Q: An arginine stands out among the strands of this site, which mixes charged and hydrophobic side chains. The target is a copper(I)-binding protein from Rhodobacterales, and the design is an 82-residue minibinder.

Target: MKRRFAQGALILQLALWPLAALSQQATGDGDIIVEKLWARATTPGNKAAAVYLTIRNTGQNQIDLIGVRTDRASIETLHKTTTDAQGSVRMSALANLWIAPGESVTLEPGGLHVMLLDLDTPLIEGETLPLRLKFYDGDDLTVIVPILPSDTTGPQP

Starting binder: DKSKRYEKQLIEIEELLERILEVLESGELPDDEMVEEIEPILYNFSNIIERFKKSKIDDENAQKKIIAIEKKLEKILSILEQ

In silico complex, binder last:
């Protein structure tokens, strides 16, 4: 009897964790960990969306992110937004993102982000968005991005 | 090797520009929002390509990609200026 209760508690605990893990848990492959993924739901008529995430390099070699792909958009780019001392905002596309050994790069509003253009359907709150991250020296890494409310300012716990 | 490192980047840039061009050539005119998001991409890729041309890369594949990218950039810019 005690063994059955202990197993039942573990199963329930694991079942509850997959939902939380999908929204906040890291996805990794070898030396690459991707975590804190999120995107805002799109407003009606808007075919563009930004995706945010953190990439950690736990290895001893530089990681080069060279592209992003999804079936949900025709155009996927890496963007950087900067604000100068006068408050002027500039946006530029990046051909790649270098992540030094032992470092992390955070994509966040007002900074680096993935831009999706020409979405085939709206991003709906509560759904998920698969992305393929393309690296110079490795296999593609598929990550799952939770879609959060359109007024969200950061990843949800 | 520096030239091999850039070759994969050039492939990704060219493929992205091809998808942009396919969207623009589909017969649907880009709206102002799409133009505003694409133009910074074109500007930065033009600058990246100019830096590659100045770097004296001897790799034949990289040079072919640079030429193809320049043609796509010119074609896309021509469409956006209509």
């Amino acid at each position: 009897m005690k063994r059955r209760f202990a197993q039942g508690a573990l199963i329930l605990q694991l079942a509850l964790w997959p939902l939380a893990a999908l929204s906040q848990q890291a996805t990794g492959d070898g030396d690459i960990i991707v975590e804190k993924l999120w995107a805002r739901a799109t407003t009606p008529g808007n075919k563009a969306a930004a995706v945010y995430l953190t990439i950690r390099n736990t290895g001893q070699n530089q990681i080069d992110l060279i592209g992003v792909r999804t079936d949900r958009a025709s155009i996927e780019t890496l963007h950087k937004t900067t604000t100068d001392a006068q408050g002027s905002v500039r946006m530029s596309a990046l051909a790649n993102l270098w992540i030094a050994p032992g470092e992390s790069v955070t994509l966040e509003p007002g900074g680096l982000h993935v831009m999706l253009l020409d979405l085939d359907t709206p991003l709906i709150e509560g759904e998920t968005l698969p992305l393929r991250l393309k690296f110079y020296d490795g296999d593609d890494l598929t990550v799952i991005v939770p879609i959060l409310p359109s007024d969200t300012t950061g990843p949800q716990p | 090797d520096k030239s091999k490192r850039y070759e994969k980047q050039l492939i990704e840039i060219e493929e992205l520009l091809e998808r942009i061009l396919e969207v623009l050539e589909s017969g649907e005119l880009p709206d102002d929002e799409m133009v505003e998001e694409i133009e910074p991409i074109l500007y930065n890729f033009s600058n990246i390509i100019e830096r590659f041309k100045k770097s004296k890369i001897d790799d034949e594949n990289a040079q072919k990609k640079i030429i193809a990218i320049e043609k796509k950039l010119e074609k896309i810019l021509s469409i956006l200026e209509q």

How do they meet?

A: Every structure here, and every effect on binding, is predicted by computation rather than measured. Binder helix 1 runs past target Tyr136, Ile66, Arg69 and Ile75, while helix 2 lies against target Ala93, Ala95 and Leu117. Each step is compared with the baseline, the best design so far.

Q: What happens with R5L and E12D, both in helix 1?

A: Computed binding goes down. In the baseline, binder Arg5 forms a salt bridge with target Asp64, and binder Glu12 forms one with target Arg69. Leucine has no charge and aspartate has less reach, so either pairing could suffer, but the variant has no reliable placement to confirm that.

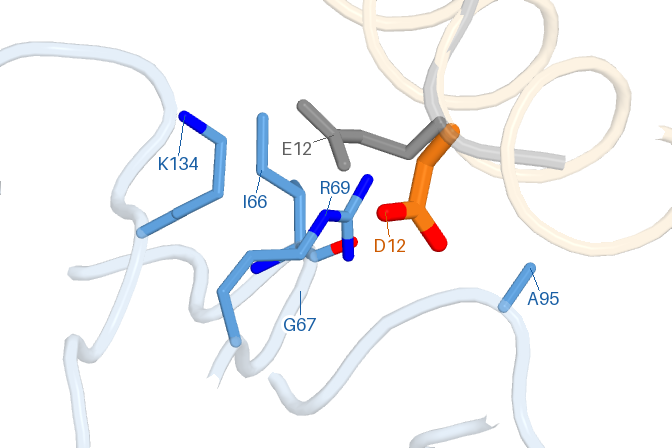
E12D overlaid on the earlier pose near target Ile66, Arg69 and Lys134, with the old side chain gray, the new one orange and target residues blue. Throughout, dashed lines are the polar contacts of just the one model drawn; the text goes by what most predictions agree on, which may be fewer bonds.

Q: And V23A with E37D?

A: The pair underperforms in silico. Binder Val23 only grazes target Ile75, while Glu37 in helix 2 rests on target Leu117. Both swaps shorten a side chain and may reduce packing, though the variant's position is uncertain.

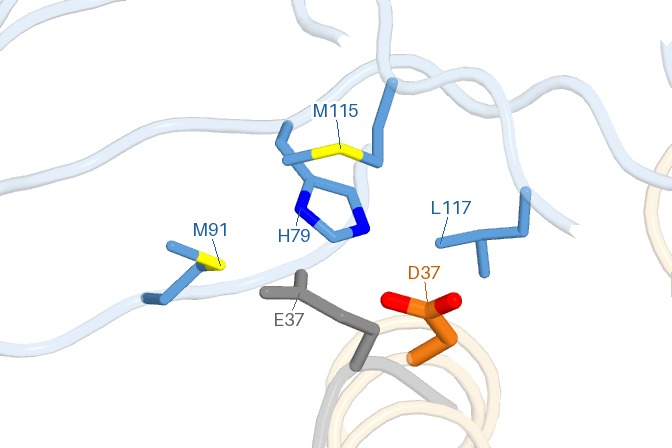
E37D overlaid on the earlier pose, near target His79, Met91, Met115 and Leu117.

Q: How about E12R with N44I?

A: This underperforms in silico too. Binder position 12 now has the same charge as target Arg69, its former partner. Binder Asn44, which hydrogen-bonds to the backbone of target Ala93, becomes nonpolar. Either could hurt, and the prediction gives no dependable arrangement for the variant.

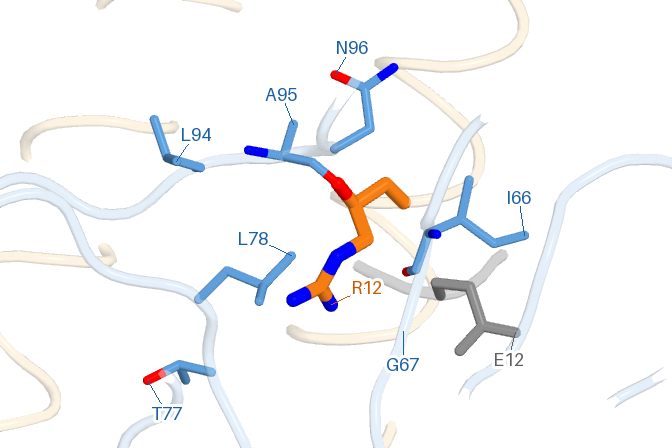
E12R with target Ile66, Thr77, Ala95 and Asn96.

Q: What do K8A and F45Y do?

A: Computed binding goes up sharply, and both swaps enter the baseline. Binder Lys8 touches target Ile66 and Tyr136 and hydrogen-bonds to the latter's backbone; alanine keeps just the Tyr136 packing. In helix 2, the ring at position 45 moves from target Ala95 to Ala93.

Nearby, binder Arg5 gains target Trp98, and binder Gln9 switches its hydrogen bond from target Asn96 to Asp64. The helices may be settling into a better fit, but neither swap can take the credit alone.

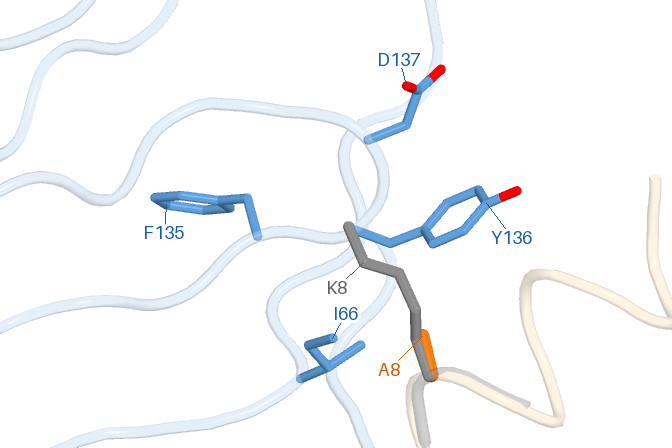
K8A beside target Ile66 and Tyr136.

Q: What about I20V in helix 1?

A: Computed binding is about level, so Ile20 stays. Valine is one carbon smaller and still meets target Ile75, which suggests that either branched hydrophobic side chain serves.

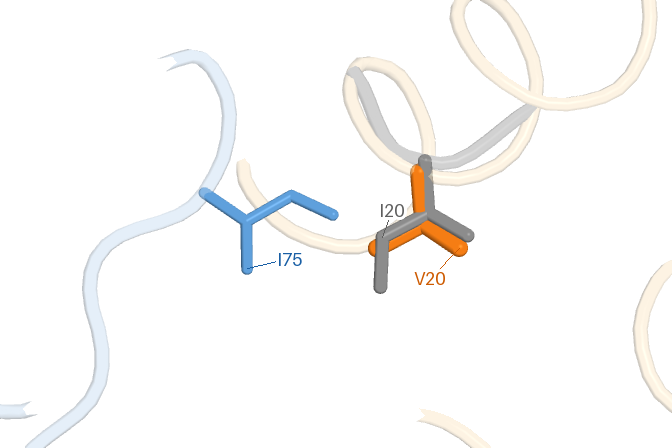
I20V beside target Ile75.

Q: And L16T, a turn earlier on that helix?

A: It outperforms the baseline in silico by a wide margin and is kept. Binder Leu16 lies against target Ile75, whereas threonine hydrogen-bonds to target Arg69. That arginine also gains a backbone hydrogen bond with binder Glu12, while binder Glu15 trades its salt bridge to it for packing. A small polar side chain plausibly accommodates the arginine better than a bulky hydrocarbon does.

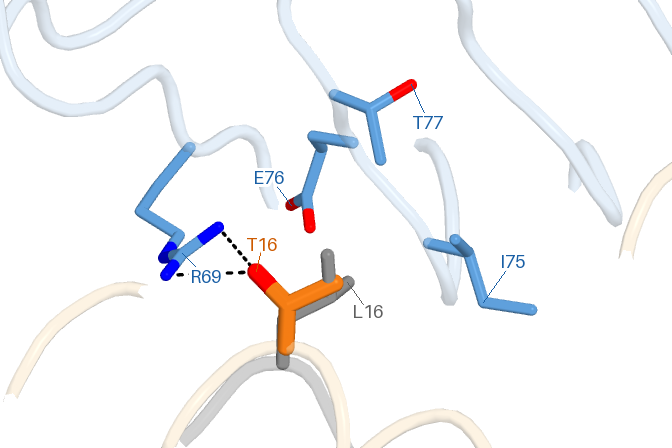
L16T with target Arg69, Ile75, Glu76 and Thr77.

Q: What comes of T16A with E37K?

A: Computed binding goes down steeply. Alanine lacks the hydroxyl that binder Thr16 offers target Arg69, and lysine reverses the binder's charge beside target Leu117. Losing the hydrogen bond is a reasonable suspect, but with two swaps and no trustworthy pose, the cause stays open.

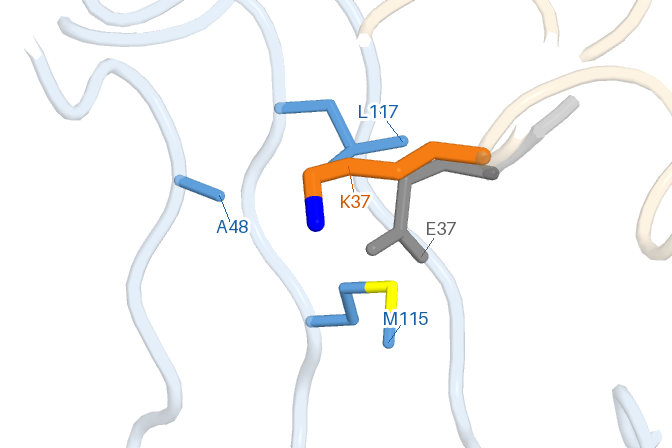
E37K near target Ala48, Met115 and Leu117.

Q: How does R5L do by itself?

A: It roughly ties in silico, and the baseline stands. Leucine touches target Asp64 and Tyr136 but gives up arginine's salt bridge and its contact with target Trp98. That salt bridge appears dispensable in this baseline.

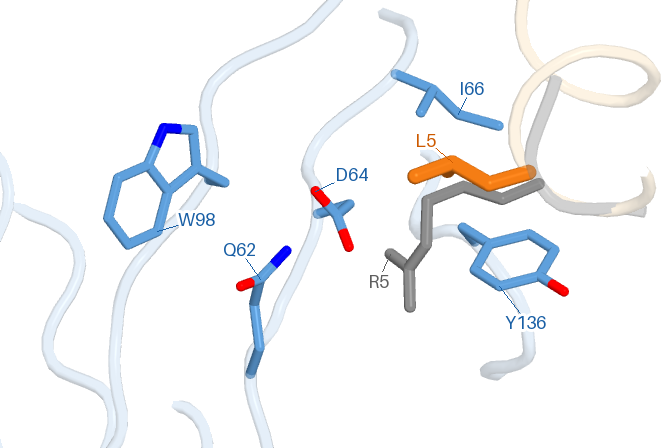
R5L with target Asp64, Trp98 and Tyr136.

Q: And R19Q, further along helix 1?

A: This step underperforms in silico. Binder Arg19 pairs with target Glu76 and hydrogen-bonds to the backbones of target Ala73 and Ser74. Glutamine still touches Ser74 and hydrogen-bonds to Glu76, but the charge pairing and both backbone bonds disappear. Arginine's long reach and multiple donors probably suit this spot.

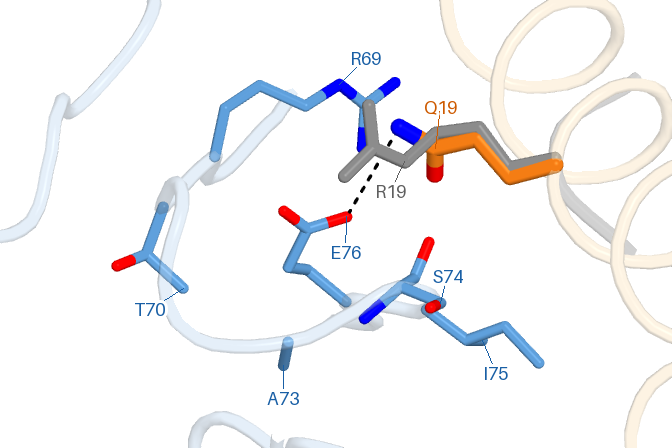
R19Q with target Ala73, Ser74 and Glu76.

Q: What about two tryptophans, R5W and E12W?

A: Computed binding goes far down. Binder Trp5 finds no lasting contact. Binder Trp12 lies across target Ile66, Leu78, Ala95 and their neighbours, but cannot make glutamate's salt bridges to target Arg69 and Lys134. The hydrogen bond from binder Thr16 to that arginine also goes. The added packing seems a poor trade for this polar network, although the swaps are not separated.

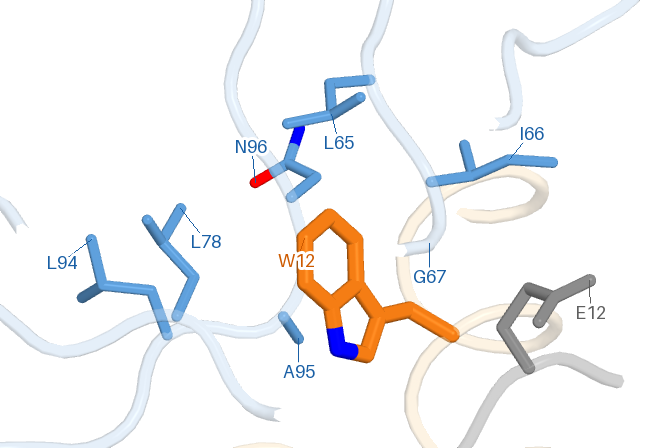
E12W among target Leu65, Ile66, Leu78 and Ala95.

Q: How do A8F and E37D fare?

A: They underperform badly in silico, with no convincing placement on the target. Phenylalanine may crowd target Tyr136, where binder Ala8 fits, and aspartate may fall short of target Leu117. Both explanations are inferences from the baseline.

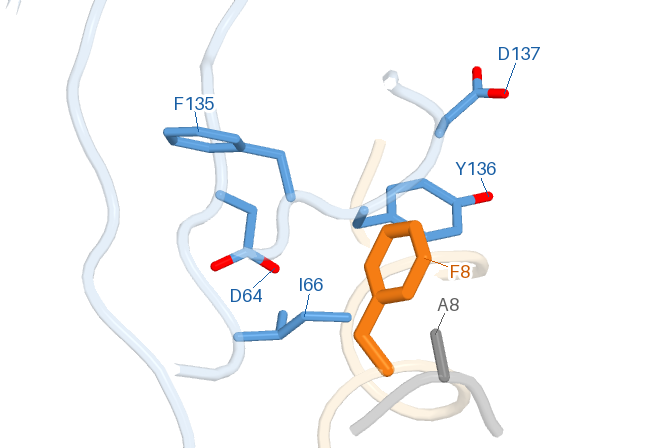
A8F overlaid on the earlier pose, near target Asp64, Ile66 and Tyr136.

Q: What does I20S do?

A: It sends computed binding down a long way. Serine still touches target Ile75, so the contacts alone do not explain the drop. Since valine is tolerated here, the likely problem is a small polar group facing a hydrophobic partner.

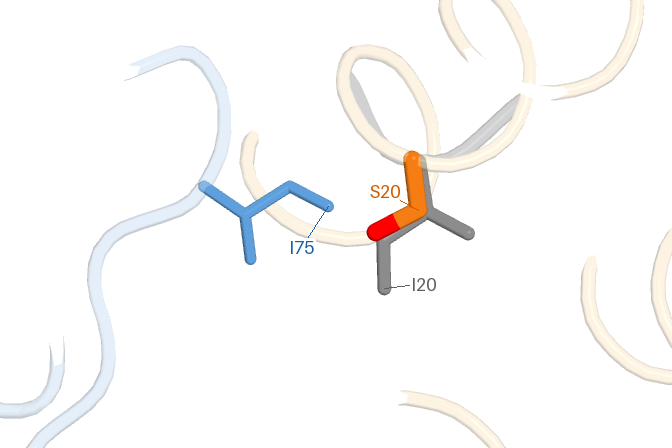
I20S beside target Ile75.

Q: And N44S in helix 2?

A: Computed binding goes up, and Ser44 joins the baseline. Like asparagine, serine sits against target Ser92 and Ala93 and hydrogen-bonds to the Ala93 backbone. Elsewhere, binder Val23 now packs against target Ile75. Making the same bond with a shorter side chain may let the binder sit closer.

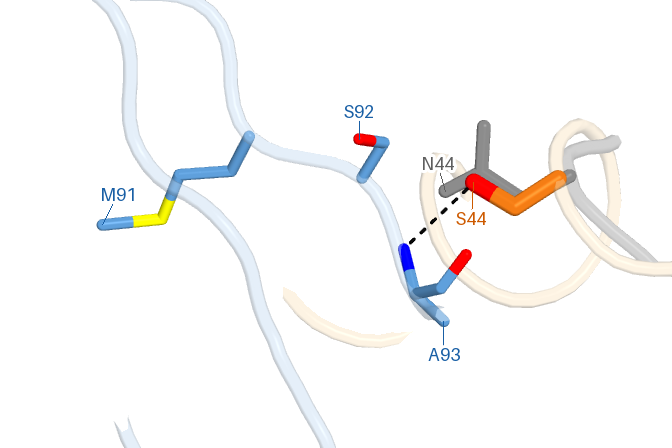
N44S with target Met91, Ser92 and Ala93.

Q: What about K4G, near the start of helix 1?

A: Computed binding hardly moves, and the swap is not kept. Binder Lys4 leans on target Tyr136, which glycine only brushes, so that contact appears to contribute little.

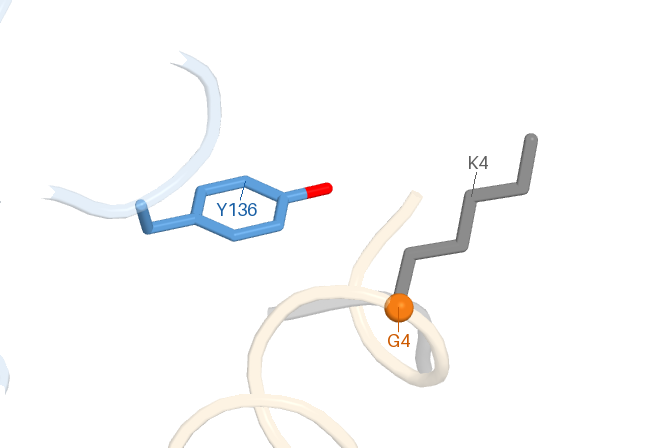
K4G beside target Tyr136.

Q: And I66V, at the binder's own Ile66?

A: The result is a draw in silico, leaving the baseline as it is. This position is in helix 3, and neither side chain keeps contact with the target.

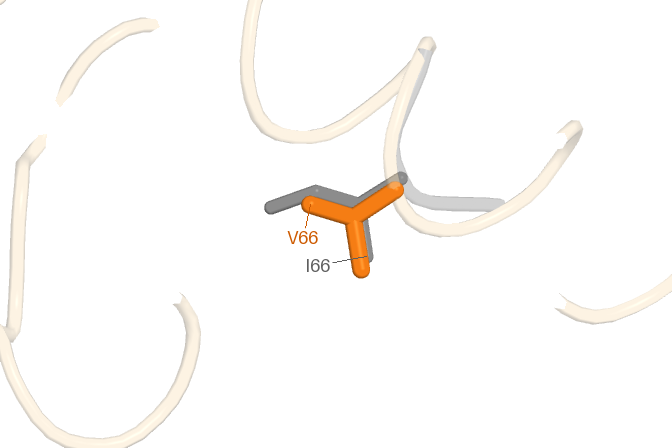
I66V in the binder, with no target residue close enough to draw.

Q: What if R5L is combined with Q9I?

A: Computed binding is essentially unchanged, so neither is carried forward. Target Asp64 loses its salt bridge with binder Arg5 and its hydrogen bond with binder Gln9. Leucine still covers target Asp64 and Tyr136, and isoleucine covers target Ala95 and Asn96, so packing may be enough here.

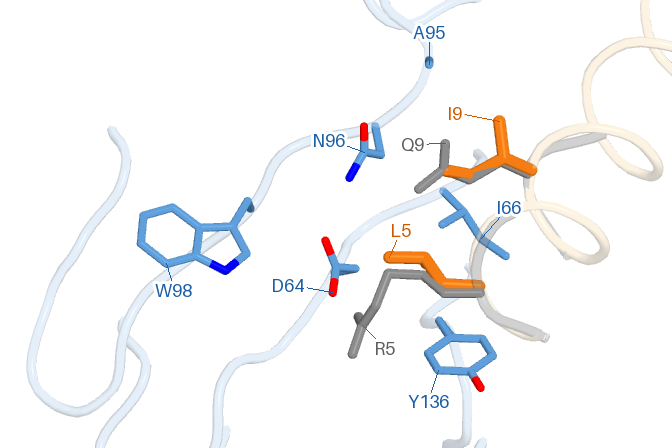
Q9I and R5L with target Asp64, Ala95, Asn96 and Tyr136.

Q: How about D1L with Q9Y?

A: They roughly match the baseline in silico and are set aside. Binder position 1 only skims target Tyr136 either way. Binder Tyr9 hydrogen-bonds to target Asp64 and Asn96 and adds packing against target Ile66, while binder Lys4 loses target Tyr136. A better-connected side chain need not make a better design.

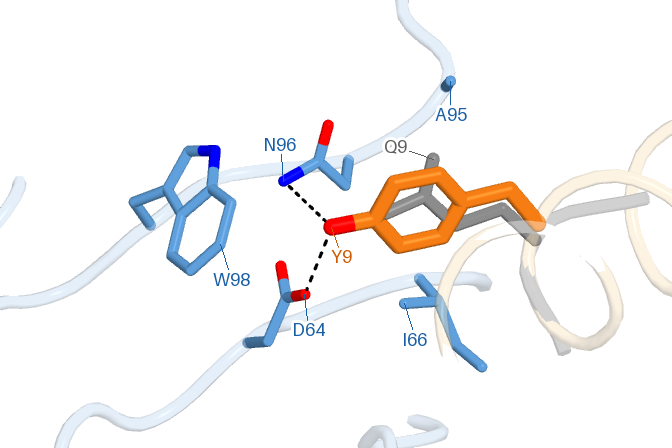
Q9Y with target Asp64, Ile66, Ala95 and Asn96.

Q: What happens with I20F?

A: It underperforms in silico. Phenylalanine keeps target Ile75 and reaches target Leu117, but binder Arg19 loses its hydrogen bond to the backbone of target Ala73. The larger ring may nudge helix 1 out of place.

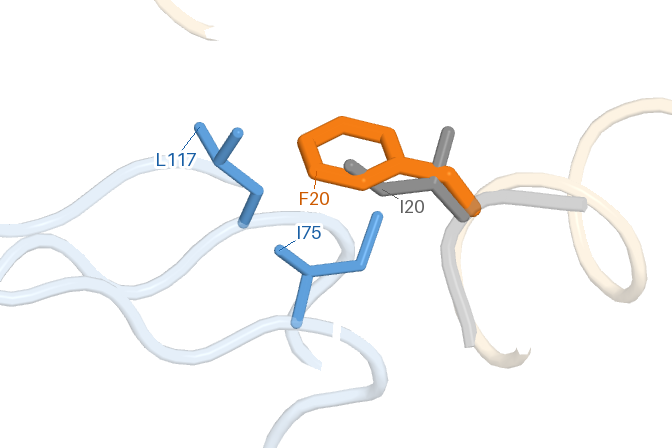
I20F with target Ile75 and Leu117.

Q: And I38R in helix 2?

A: Computed binding goes down heavily. Binder Ile38 has only glancing contact with target Ile75 and Leu117, and arginine holds none, while binder Val23 loses target Ile75. The isoleucine may support the packing between the binder's helices, a role poorly suited to a charged side chain.

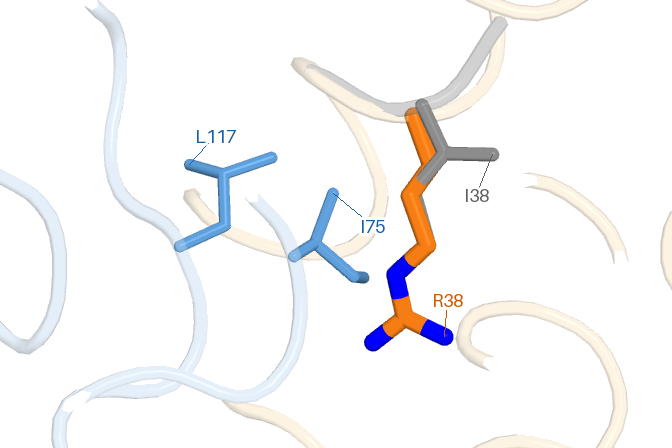
I38R near target Ile75 and Leu117.

Q: Which design comes out best overall?

A: The one carrying K8A, L16T, N44S and F45Y. It far outperforms the start in silico, and its interface is predicted with confidence.

Final binder: DKSKRYEAQLIEIEETLERILEVLESGELPDDEMVEEIEPILYSYSNIIERFKKSKIDDENAQKKIIAIEKKLEKILSILEQ

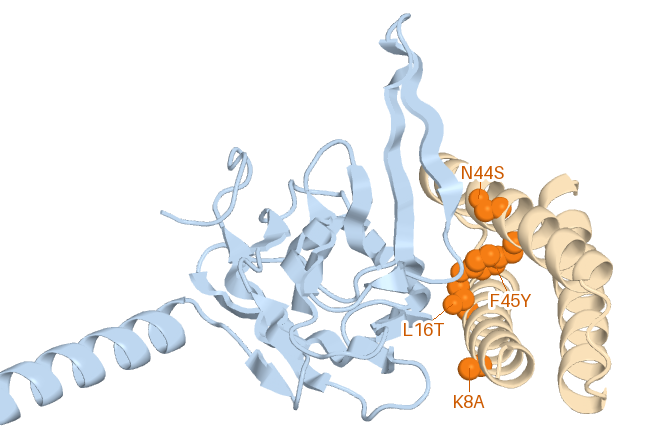
The whole final complex, with the target pale blue, the binder pale orange and the side chains that differ from the start as orange spheres.

Q: So what does this target want from a binder?

A: The predictions favor a polar network along helix 1: Glu12 pairing with target Arg69 and Lys134, Thr16 hydrogen-bonding to target Arg69, and Arg19 reaching target Glu76 and the nearby backbone. Beside it, they favor a medium-sized hydrophobic side chain at binder position 20 against target Ile75, with binder Ile38 retained. Helix 2 does better with a small hydrogen-bonding Ser44 at target Ala93. Binder Ala8 and Tyr45 are favored as a pair, while binder positions 4, 5 and 9 allow some variety.

The predictions argue against serine or phenylalanine at binder position 20, glutamine at 19 and arginine at 38. Every variant that replaces binder Glu12 or Glu37 also underperforms in silico, though always alongside another swap, so keeping both is the cautious choice.